# Mutations in a minibinder against a calpain domain-containing protein

The target is a peptidase C2 calpain domain-containing protein.

Target sequence: MSFFKMNGQWKGHSAGGCGNFRDTCKNNPIYQFQMDKTGPLLLELRGPRQYSVGLEVVTVSSIGDPGSLGFQKKNSGDYRCGFCYLEIENISPGTYNIIPSTFLPQQEGPFFLDFNTAIPLKISQLQ

Starting binder sequence: SERRIRKYMAEFQEFIARRIARRGIEISRRTMREYEREFRNQLEHLFRVMRRSRGDDDDGDDDDDDFERAFRQLMQIYFADMQDAARRERRRSQ

Predicted complex (target, then binder):
């Protein structure tokens, strides 16, 4: 298993909030990674304790069998105070976006993302 | 407005009280007060971000529905966190 850590921040227009805030949620930070083989993915997001935070993983493209393990979007479930987890047991090879957010917009501060995967990842920030 | 804040805080308190009673959750008065304070801060923030530049008689019915949905979600978020806190308090007392 490989472990990777990174940090970012919600600041200015990038503090977009959850999907309830359709005009601004598209401004949230977006990270992209690629999986070369099927395996587990565990993401952890930590932010300021006073905010509720959530994670979303969006499939950009997938190479696997169309009828087996595909998804368009997965999320961490309900937003939670301070941190949340998103686990995908057998994520297929492909390209995926990660979108960390707070529940309410205009909540600024640093966040930390932890990746635990079957293979080392290269992760880029799209915005 | 202070009146709307009091209304929604009362709704939050009733929402929590009913669920605490139904599930037999034990949480200290101090911890409950801390959650009420934190929720009020989030509610005030919600009012600020949902506010429009329109006047008192604006026709933002969609905004009211969006507000109510976010308010209900926020209550559920805080209840879930309270359940975890109660579990932690119970473990320390054992």
């Amino acid at each position: 298993m490989s472990f990777f850590k990174m940090n970012g921040q919600w600041k200015g227009h990038s503090a977009g909030g959850c999907g309830n805030f359709r005009d601004t949620c598209k401004n949230n930070p977006i990270y992209q990674f690629q999986m070369d083989k099927t395996g587990p993915l565990l993401l952890e997001l930590r932010g300021p304790r006073q905010y509720s935070v959530g994670l979303e993983v969006v499939t950009v493209s997938s190479i696997g069998d169309p009828g087996s393990l595909g998804f368009q979007k997965k999320n961490s479930g309900d937003y939670r105070c301070g941190f949340c987890y998103l686990e995908i047991e057998n994520i297929s090879p492909g390209t995926y976006n990660i979108i960390p957010s707070t529940f309410l917009p205009q909540q600024e501060g640093p966040f930390f993302l932890d990746f635990n995967t079957a293979i080392p990842l290269k992760i880029s920030q799209l915005q | 407005s202070e009146r709307r804040i009091r209304k929604y805080m009362a709704e939050f308190q009733e929402f929590i009280a009913r669920r605490i009673a139904r599930r037999g959750i034990e949480i200290s008065r101090r911890t409950m007060r801390e959650y009420e304070r934190e929720f009020r801060n989030q509610l005030e923030h919600l009012f600020r971000v949902m506010r429009r530049s329109r006047g008192d008689d604006d026709d933002g019915d969609d905004d009211d529905d969006d507000f109510e949905r976010a308010f209900r979600q926020l209550m559920q978020i805080y209840f879930a966190d309270m359940q975890d806190a109660a579990r932690r308090e119970r473990r320390r007392s054992q």

All structures and changes in binding described here are computed predictions, not laboratory measurements.

(1) The first mutant of the starting design is E38L/V49D/I77A. On binder helix 2, E38 forms a salt bridge with target R49, and V49 rests against target F21, P105 and Q106. On helix 3, I77 contacts target S52, Y79 and F103. The model predicts greatly impaired binding for this mutant. It cannot be placed reliably on the target, and the starting design remains the running best. A carboxylate in the largely nonpolar surroundings of binder position 49 may be costly, but the three effects cannot be separated.

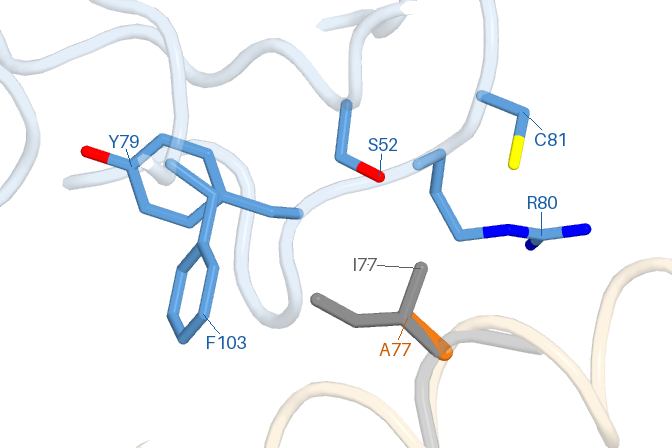
I77A overlaid on the earlier pose near target S52, Y79 and F103, with the old side chain gray, the new one orange and target residues blue. Here and below, any dashes link polar atoms that lie close in one sampled model; some don't hold up in repeat predictions, and the text doesn't count them.

(2) L46N puts a polar amide in place of a helix 2 leucine that lies against target L104. With L46N, the predicted affinity for the target falls sharply. No dependable bound arrangement emerges. Since this is the only mutation, nonpolar contact at this position probably helps to anchor the helix.

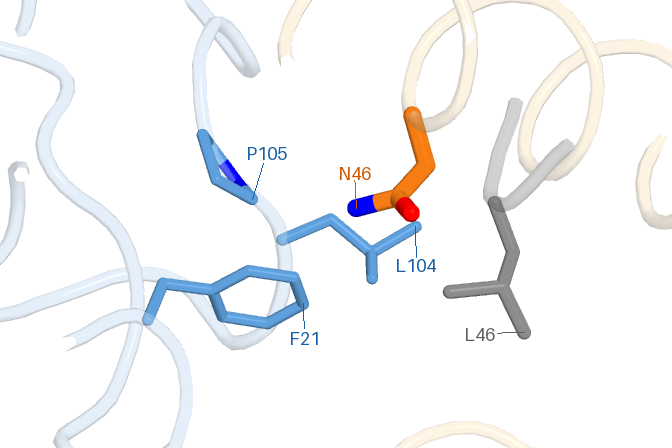
L46N beside target F21, L104 and P105.

(3) L46M exchanges the same leucine, next to target L104, for methionine. In this model, L46M appears to leave the binder no better or worse at binding, and it is not kept. Methionine also contacts target L104. Together with L46N, this suggests that hydrophobic character matters more here than the exact shape of leucine.

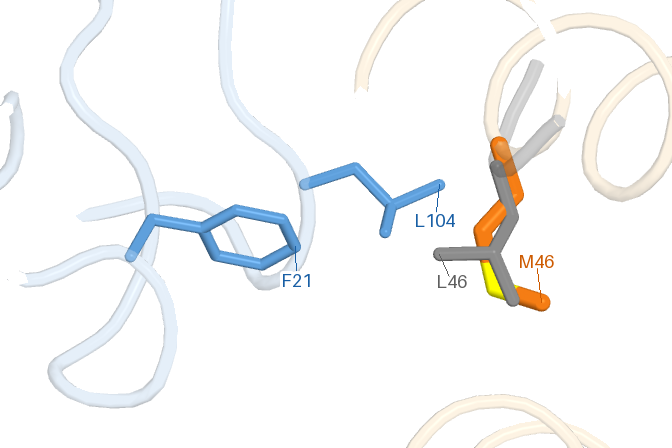
L46M beside target F21 and L104.

(4) E38V/Q42F/Y78H alters both contacting helices. Binder E38 pairs with target R49, Q42 hydrogen-bonds to target Q107 and the Q50 backbone, and Y78 on helix 3 touches target C81. The computed result is severely impaired binding. F42 lies against target Q50 without the hydrogen bonds, while V38 and H78 find no lasting partner. Binder L46 also loses target L104, and binder R88 comes near the similarly charged target R49. The lost polar bonds and packing may all contribute.

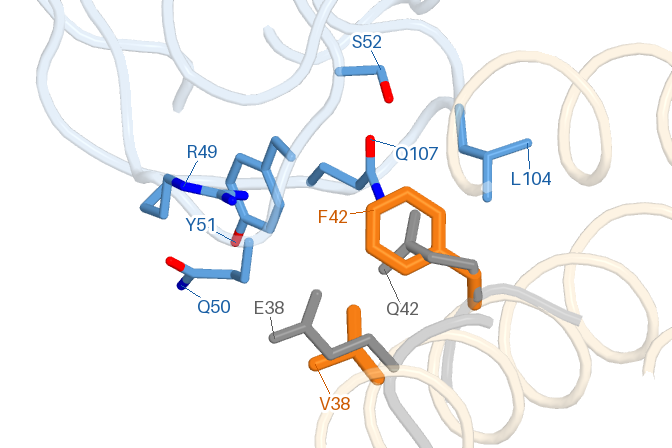
Q42F and E38V near target R49, Q50, L104 and Q107.

(5) Y78R replaces the helix 3 tyrosine that touches target C81 with a flexible, positively charged residue. With Y78R, the modelled affinity falls. Arginine still reaches target C81, and binder R52 gains a hydrogen bond to target Q106. However, binder Q42 loses its bond to target Q107, and binder V49 parts from target Q106. An aromatic ring here may help to seat the binder as a whole.

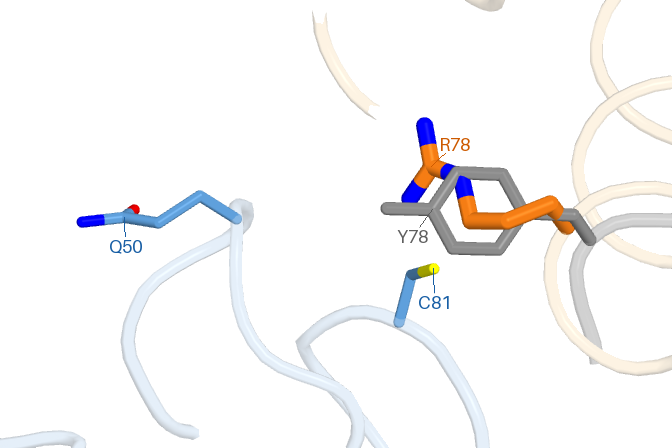
Y78R with target Q50 and C81.

(6) H45F/L46V/M50F lies wholly on helix 2. H45 contacts target L104, Q106 and Q107 and hydrogen-bonds to the P105 backbone, L46 meets target L104, and M50 meets target F21. In this model, the combination appears to leave the binder far worse at binding. Both phenylalanines touch the target, but F45 lacks the backbone bond, and V46 only grazes target L104. Binder Q42 loses its hydrogen bonds, and binder V49 loses target Q106. New links from binder D66 to target R22 and from binder R69 to target N20 apparently fail to offset a poorer fit of helix 2.

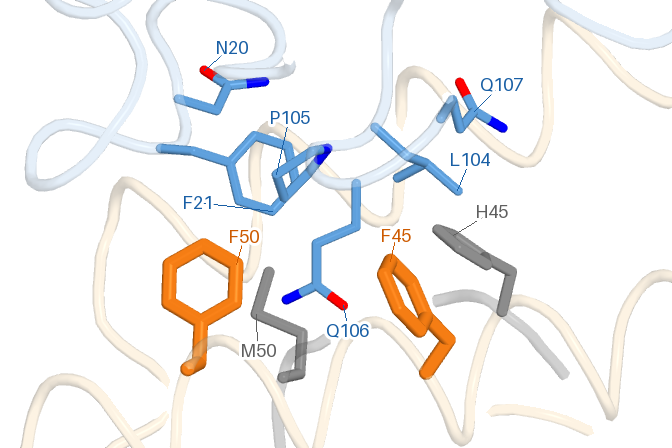
H45F and M50F among target F21, L104, P105, Q106 and Q107.

(7) I77R introduces a long, charged side chain where the helix 3 isoleucine meets target S52, Y79 and F103. The prediction for I77R is heavily impaired binding. The mutant's position on the target is too uncertain to assign contacts. Arginine may be too large for this site, or its charge too costly to bury.

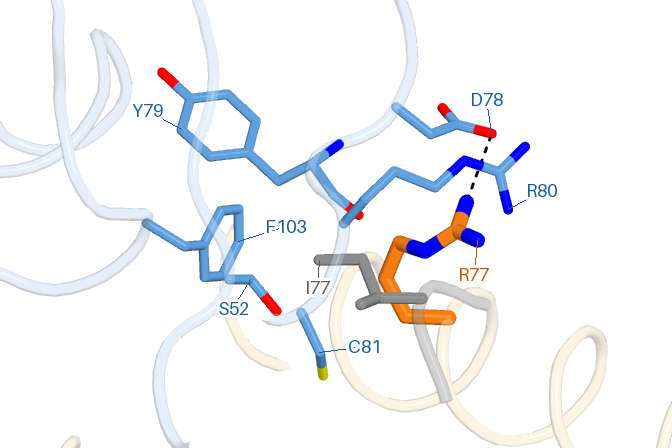
I77R near target S52, Y79, R80 and F103.

(8) R69D reverses the charge of a helix 3 residue that only brushes target N20. With R69D, the expected affinity stays about where it was, and the running best is unchanged. D69 has no persistent target contact, and binder Q73 loses its hydrogen bond to target N20. These interactions seem to contribute little.

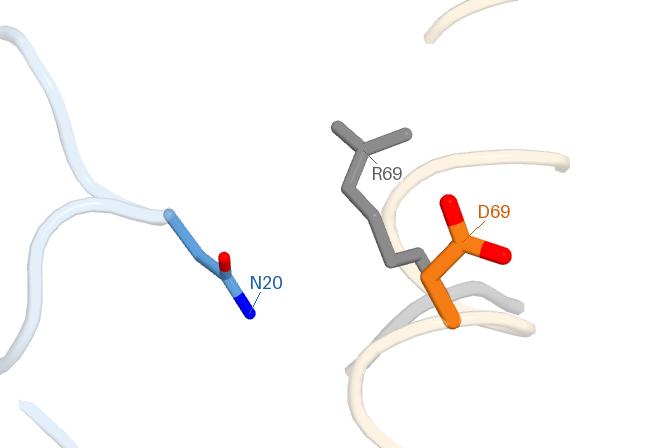
R69D beside target N20.

(9) L46E/V49I/Y78W changes three packing residues. L46 touches target L104, V49 touches target F21, P105 and Q106, and Y78 touches target C81. In this model, the mutant appears much worse at binding the target. It yields no trustworthy complex. Given the result for L46N, a charge beside target L104 is a plausible cause, although the two bulkier replacements may also matter.

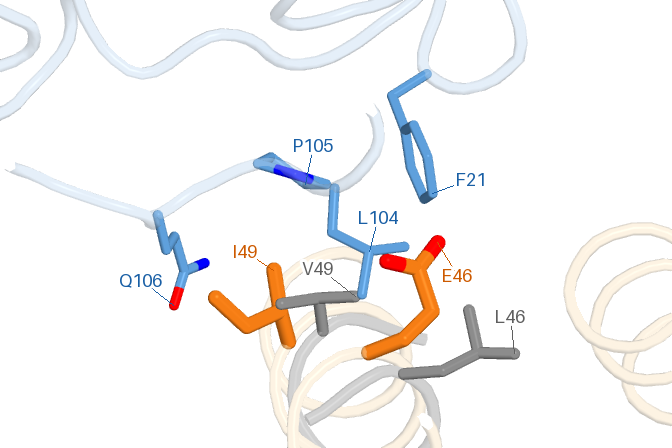
V49I and L46E overlaid on the earlier pose, with target F21, L104, P105 and Q106.

(10) L74R replaces a helix 3 leucine that sits against target F103. The model returns strongly impaired binding for L74R. The bound position is unresolved. Leucine probably shields the target's aromatic ring from water, a role that a long, charged side chain fills poorly.

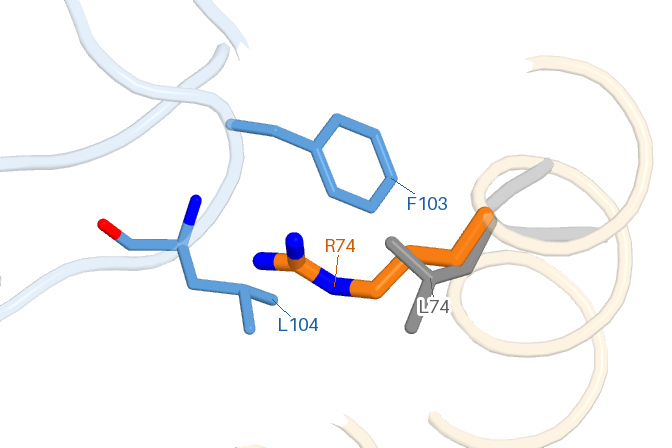
L74R overlaid on the earlier pose, with target F103 and L104.

(11) V49K/I77L/D81P affects V49, beside target F21, P105 and Q106; I77, beside target S52, Y79 and F103; and D81, which meets target C81 from helix 3. With these mutations, the predicted affinity drops steeply. No reliable contacts can be assigned. Proline may distort helix 3, and lysine brings charge into a packed site, but neither effect is isolated from the other or from I77L.

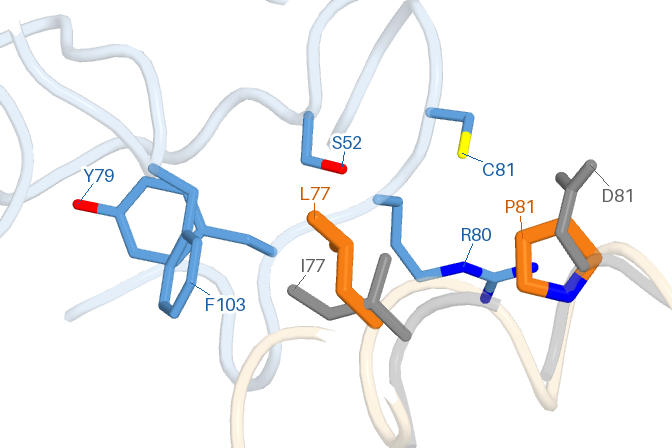
I77L and D81P overlaid on the earlier pose, near target S52, Y79, C81 and F103.

(12) I77N places a small amide where isoleucine contacts target S52, Y79 and F103. In this model, I77N appears to leave the binder better at binding, and the mutant becomes the running best. N77 stays against target Y79 and hydrogen-bonds to its backbone. Binder Q42 gains contact with target L104, binder R52 bonds to target Q106, and binder A80 meets target D78, while binder A70 draws back from target F103. Asparagine probably suits the site because it satisfies a polar backbone group without the length or charge of arginine.

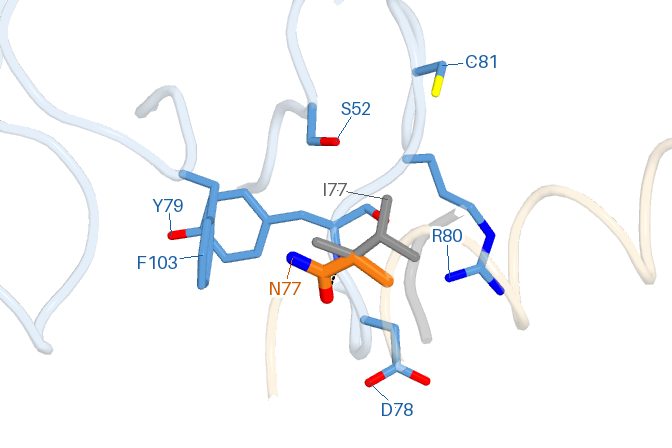
I77N among target S52, D78, Y79 and F103.

(13) V49L/D66F/A70I is added to the I77N design. There, V49 contacts target P105 and Q106, while on helix 3 D66 has no stable partner and A70 scarcely reaches target N20, F21 and F103. The model predicts improved binding, and all three mutations enter the running best. L49 extends its contacts to target L104, F66 covers target N20 and F21, and I70 fits against target N20, F21 and F103. Binder R69 gains a hydrogen bond to target N20, while binder M50 loses target F21. Larger nonpolar side chains probably fill the space against these loops more fully, though no single mutation can be credited.

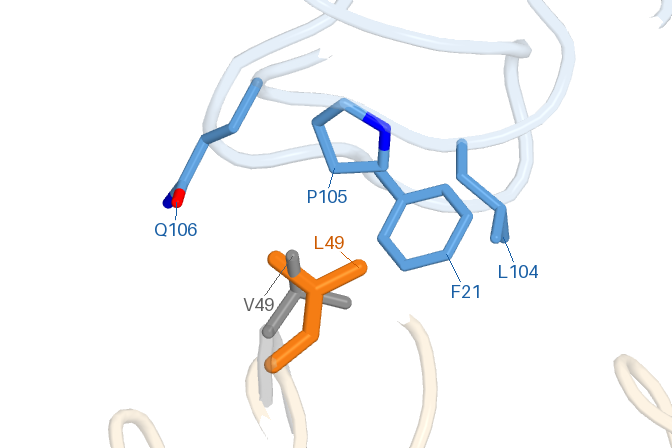
V49L with target F21, L104, P105 and Q106.

(14) I70Y/Y78N/D84Q changes helix 3, where I70 contacts target N20, F21 and F103, Y78 touches target C81, and D84 forms a salt bridge with target R80. With this combination, the computed affinity falls far below that of the running best. The model finds no convincing placement. Crowding by the new tyrosine, loss of the ring beside target C81 and removal of the charge pair are all possible causes.

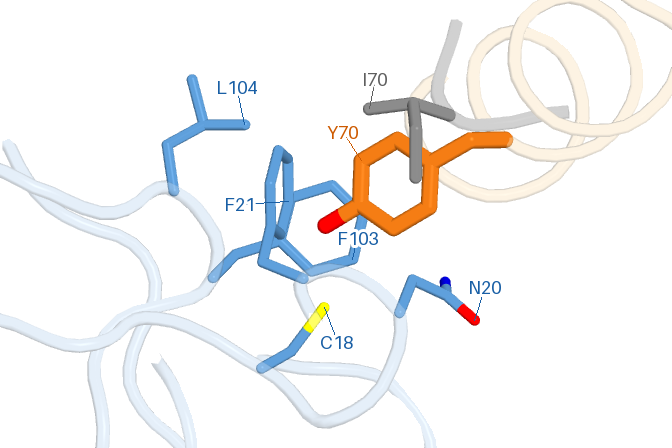
I70Y overlaid on the earlier pose, near target N20, F21 and F103.

(15) G60P substitutes rigid proline for a helix 3 glycine that has no sustained contact with the target. In this model, G60P appears to make binding neither better nor worse, and it is not retained. Proline likewise has no target partner, so distance from the interface may explain the tolerance.

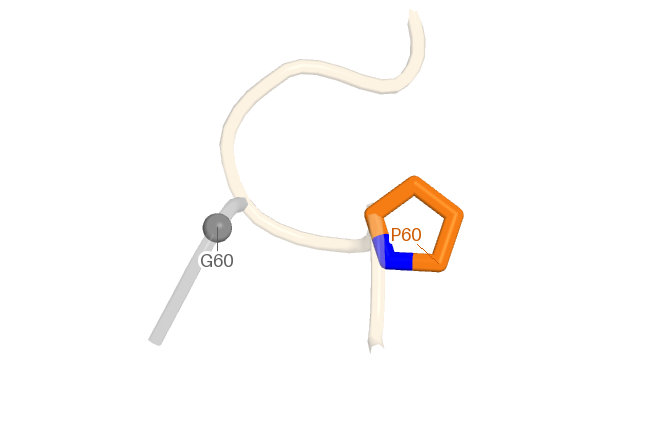
G60P with the old binder overlaid on the new pose and no target residue near enough to draw.

(16) A80G removes the helix 3 methyl group that touches target D78. Predicted binding for A80G is essentially unaltered, and alanine stays. Glycine only skims target R80, and hydrogen bonds from binder R69 to target N20 and from binder Q76 to target D78 disappear. These contacts appear dispensable in this design.

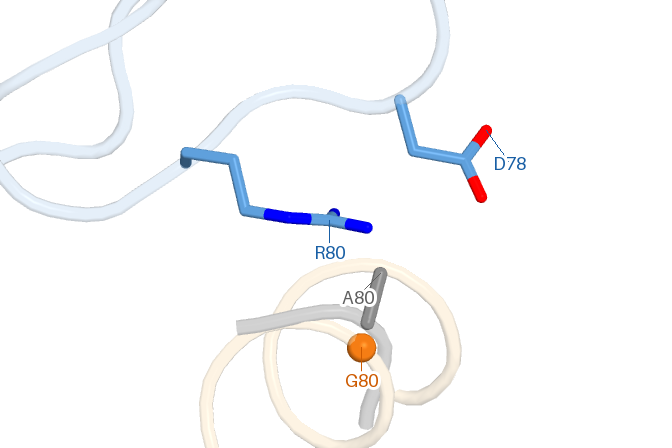
A80G beside target D78 and R80.

(17) H45D/R52Q/R69K changes three polar residues. H45 lies against target L104, Q106 and Q107 and bonds to the P105 backbone. R52, also on helix 2, hydrogen-bonds to target Q106, and R69 to target N20. With these mutations, the modelled affinity stays roughly level, and none is carried forward. D45 hydrogen-bonds to target Q107, and Q52 and K69 preserve their predecessors' bonds, although binder Q42 loses target L104. The new bond may compensate for the lost histidine contacts.

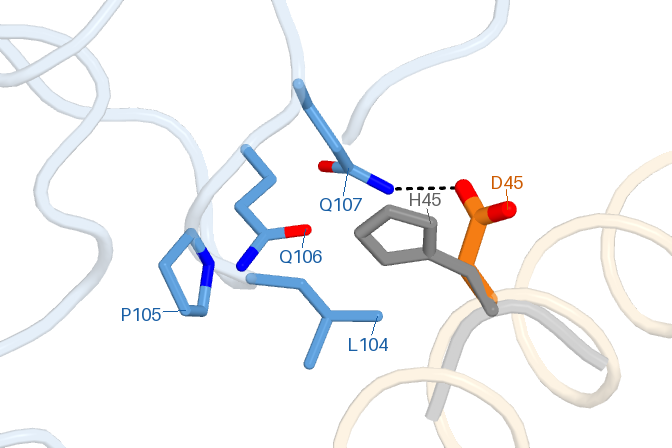
H45D with target L104, P105, Q106 and Q107.

(18) Y78F removes the hydroxyl from the binder tyrosine next to target C81. In this model, Y78F appears to leave binding much as it was, and tyrosine is retained. F78 keeps the contact, while binder Q42 trades target L104 and Q107 for a hydrogen bond to target S52. Set against Y78R, this suggests that the ring matters more than the hydroxyl.

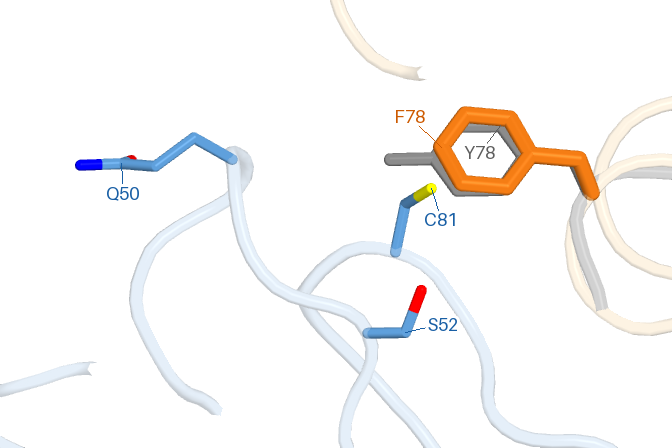
Y78F with target Q50, S52 and C81.

The best design overall is mutant 13, which carries V49L/D66F/A70I/I77N and is predicted to bind better than the starting design, with a confidently modelled interface.

Final binder sequence: SERRIRKYMAEFQEFIARRIARRGIEISRRTMREYEREFRNQLEHLFRLMRRSRGDDDDGDDDDDFFERIFRQLMQNYFADMQDAARRERRRSQ

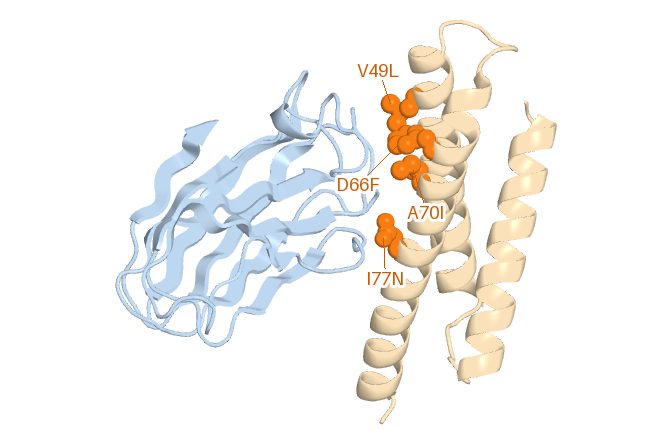
The whole final complex, with the target pale blue, the binder pale orange and side chains that differ from the start as orange spheres.

The predictions favor a binder whose helices 2 and 3 cover target F21, F103, L104 and P105 with nonpolar side chains. These are leucine or methionine at binder position 46, leucine at 74, and L49, F66 and I70, which are supported only as a set. Beside this patch, they favor asparagine at binder position 77, bonded to the target Y79 backbone, and tyrosine or phenylalanine at 78 against target C81. The hydrogen bonds of binder Q42 and the salt bridge from binder D84 to target R80 may be worth keeping, although both residues are mutated only in combinations. Binder positions 45, 52 and 69 accept the polar replacements tried, and 60 and 80 tolerate proline and glycine, respectively. The predictions disfavor a polar side chain at binder position 46 and arginine at 74, 77 or 78. On weaker evidence from combined mutations, charge at 49 and proline at 81 are also best avoided.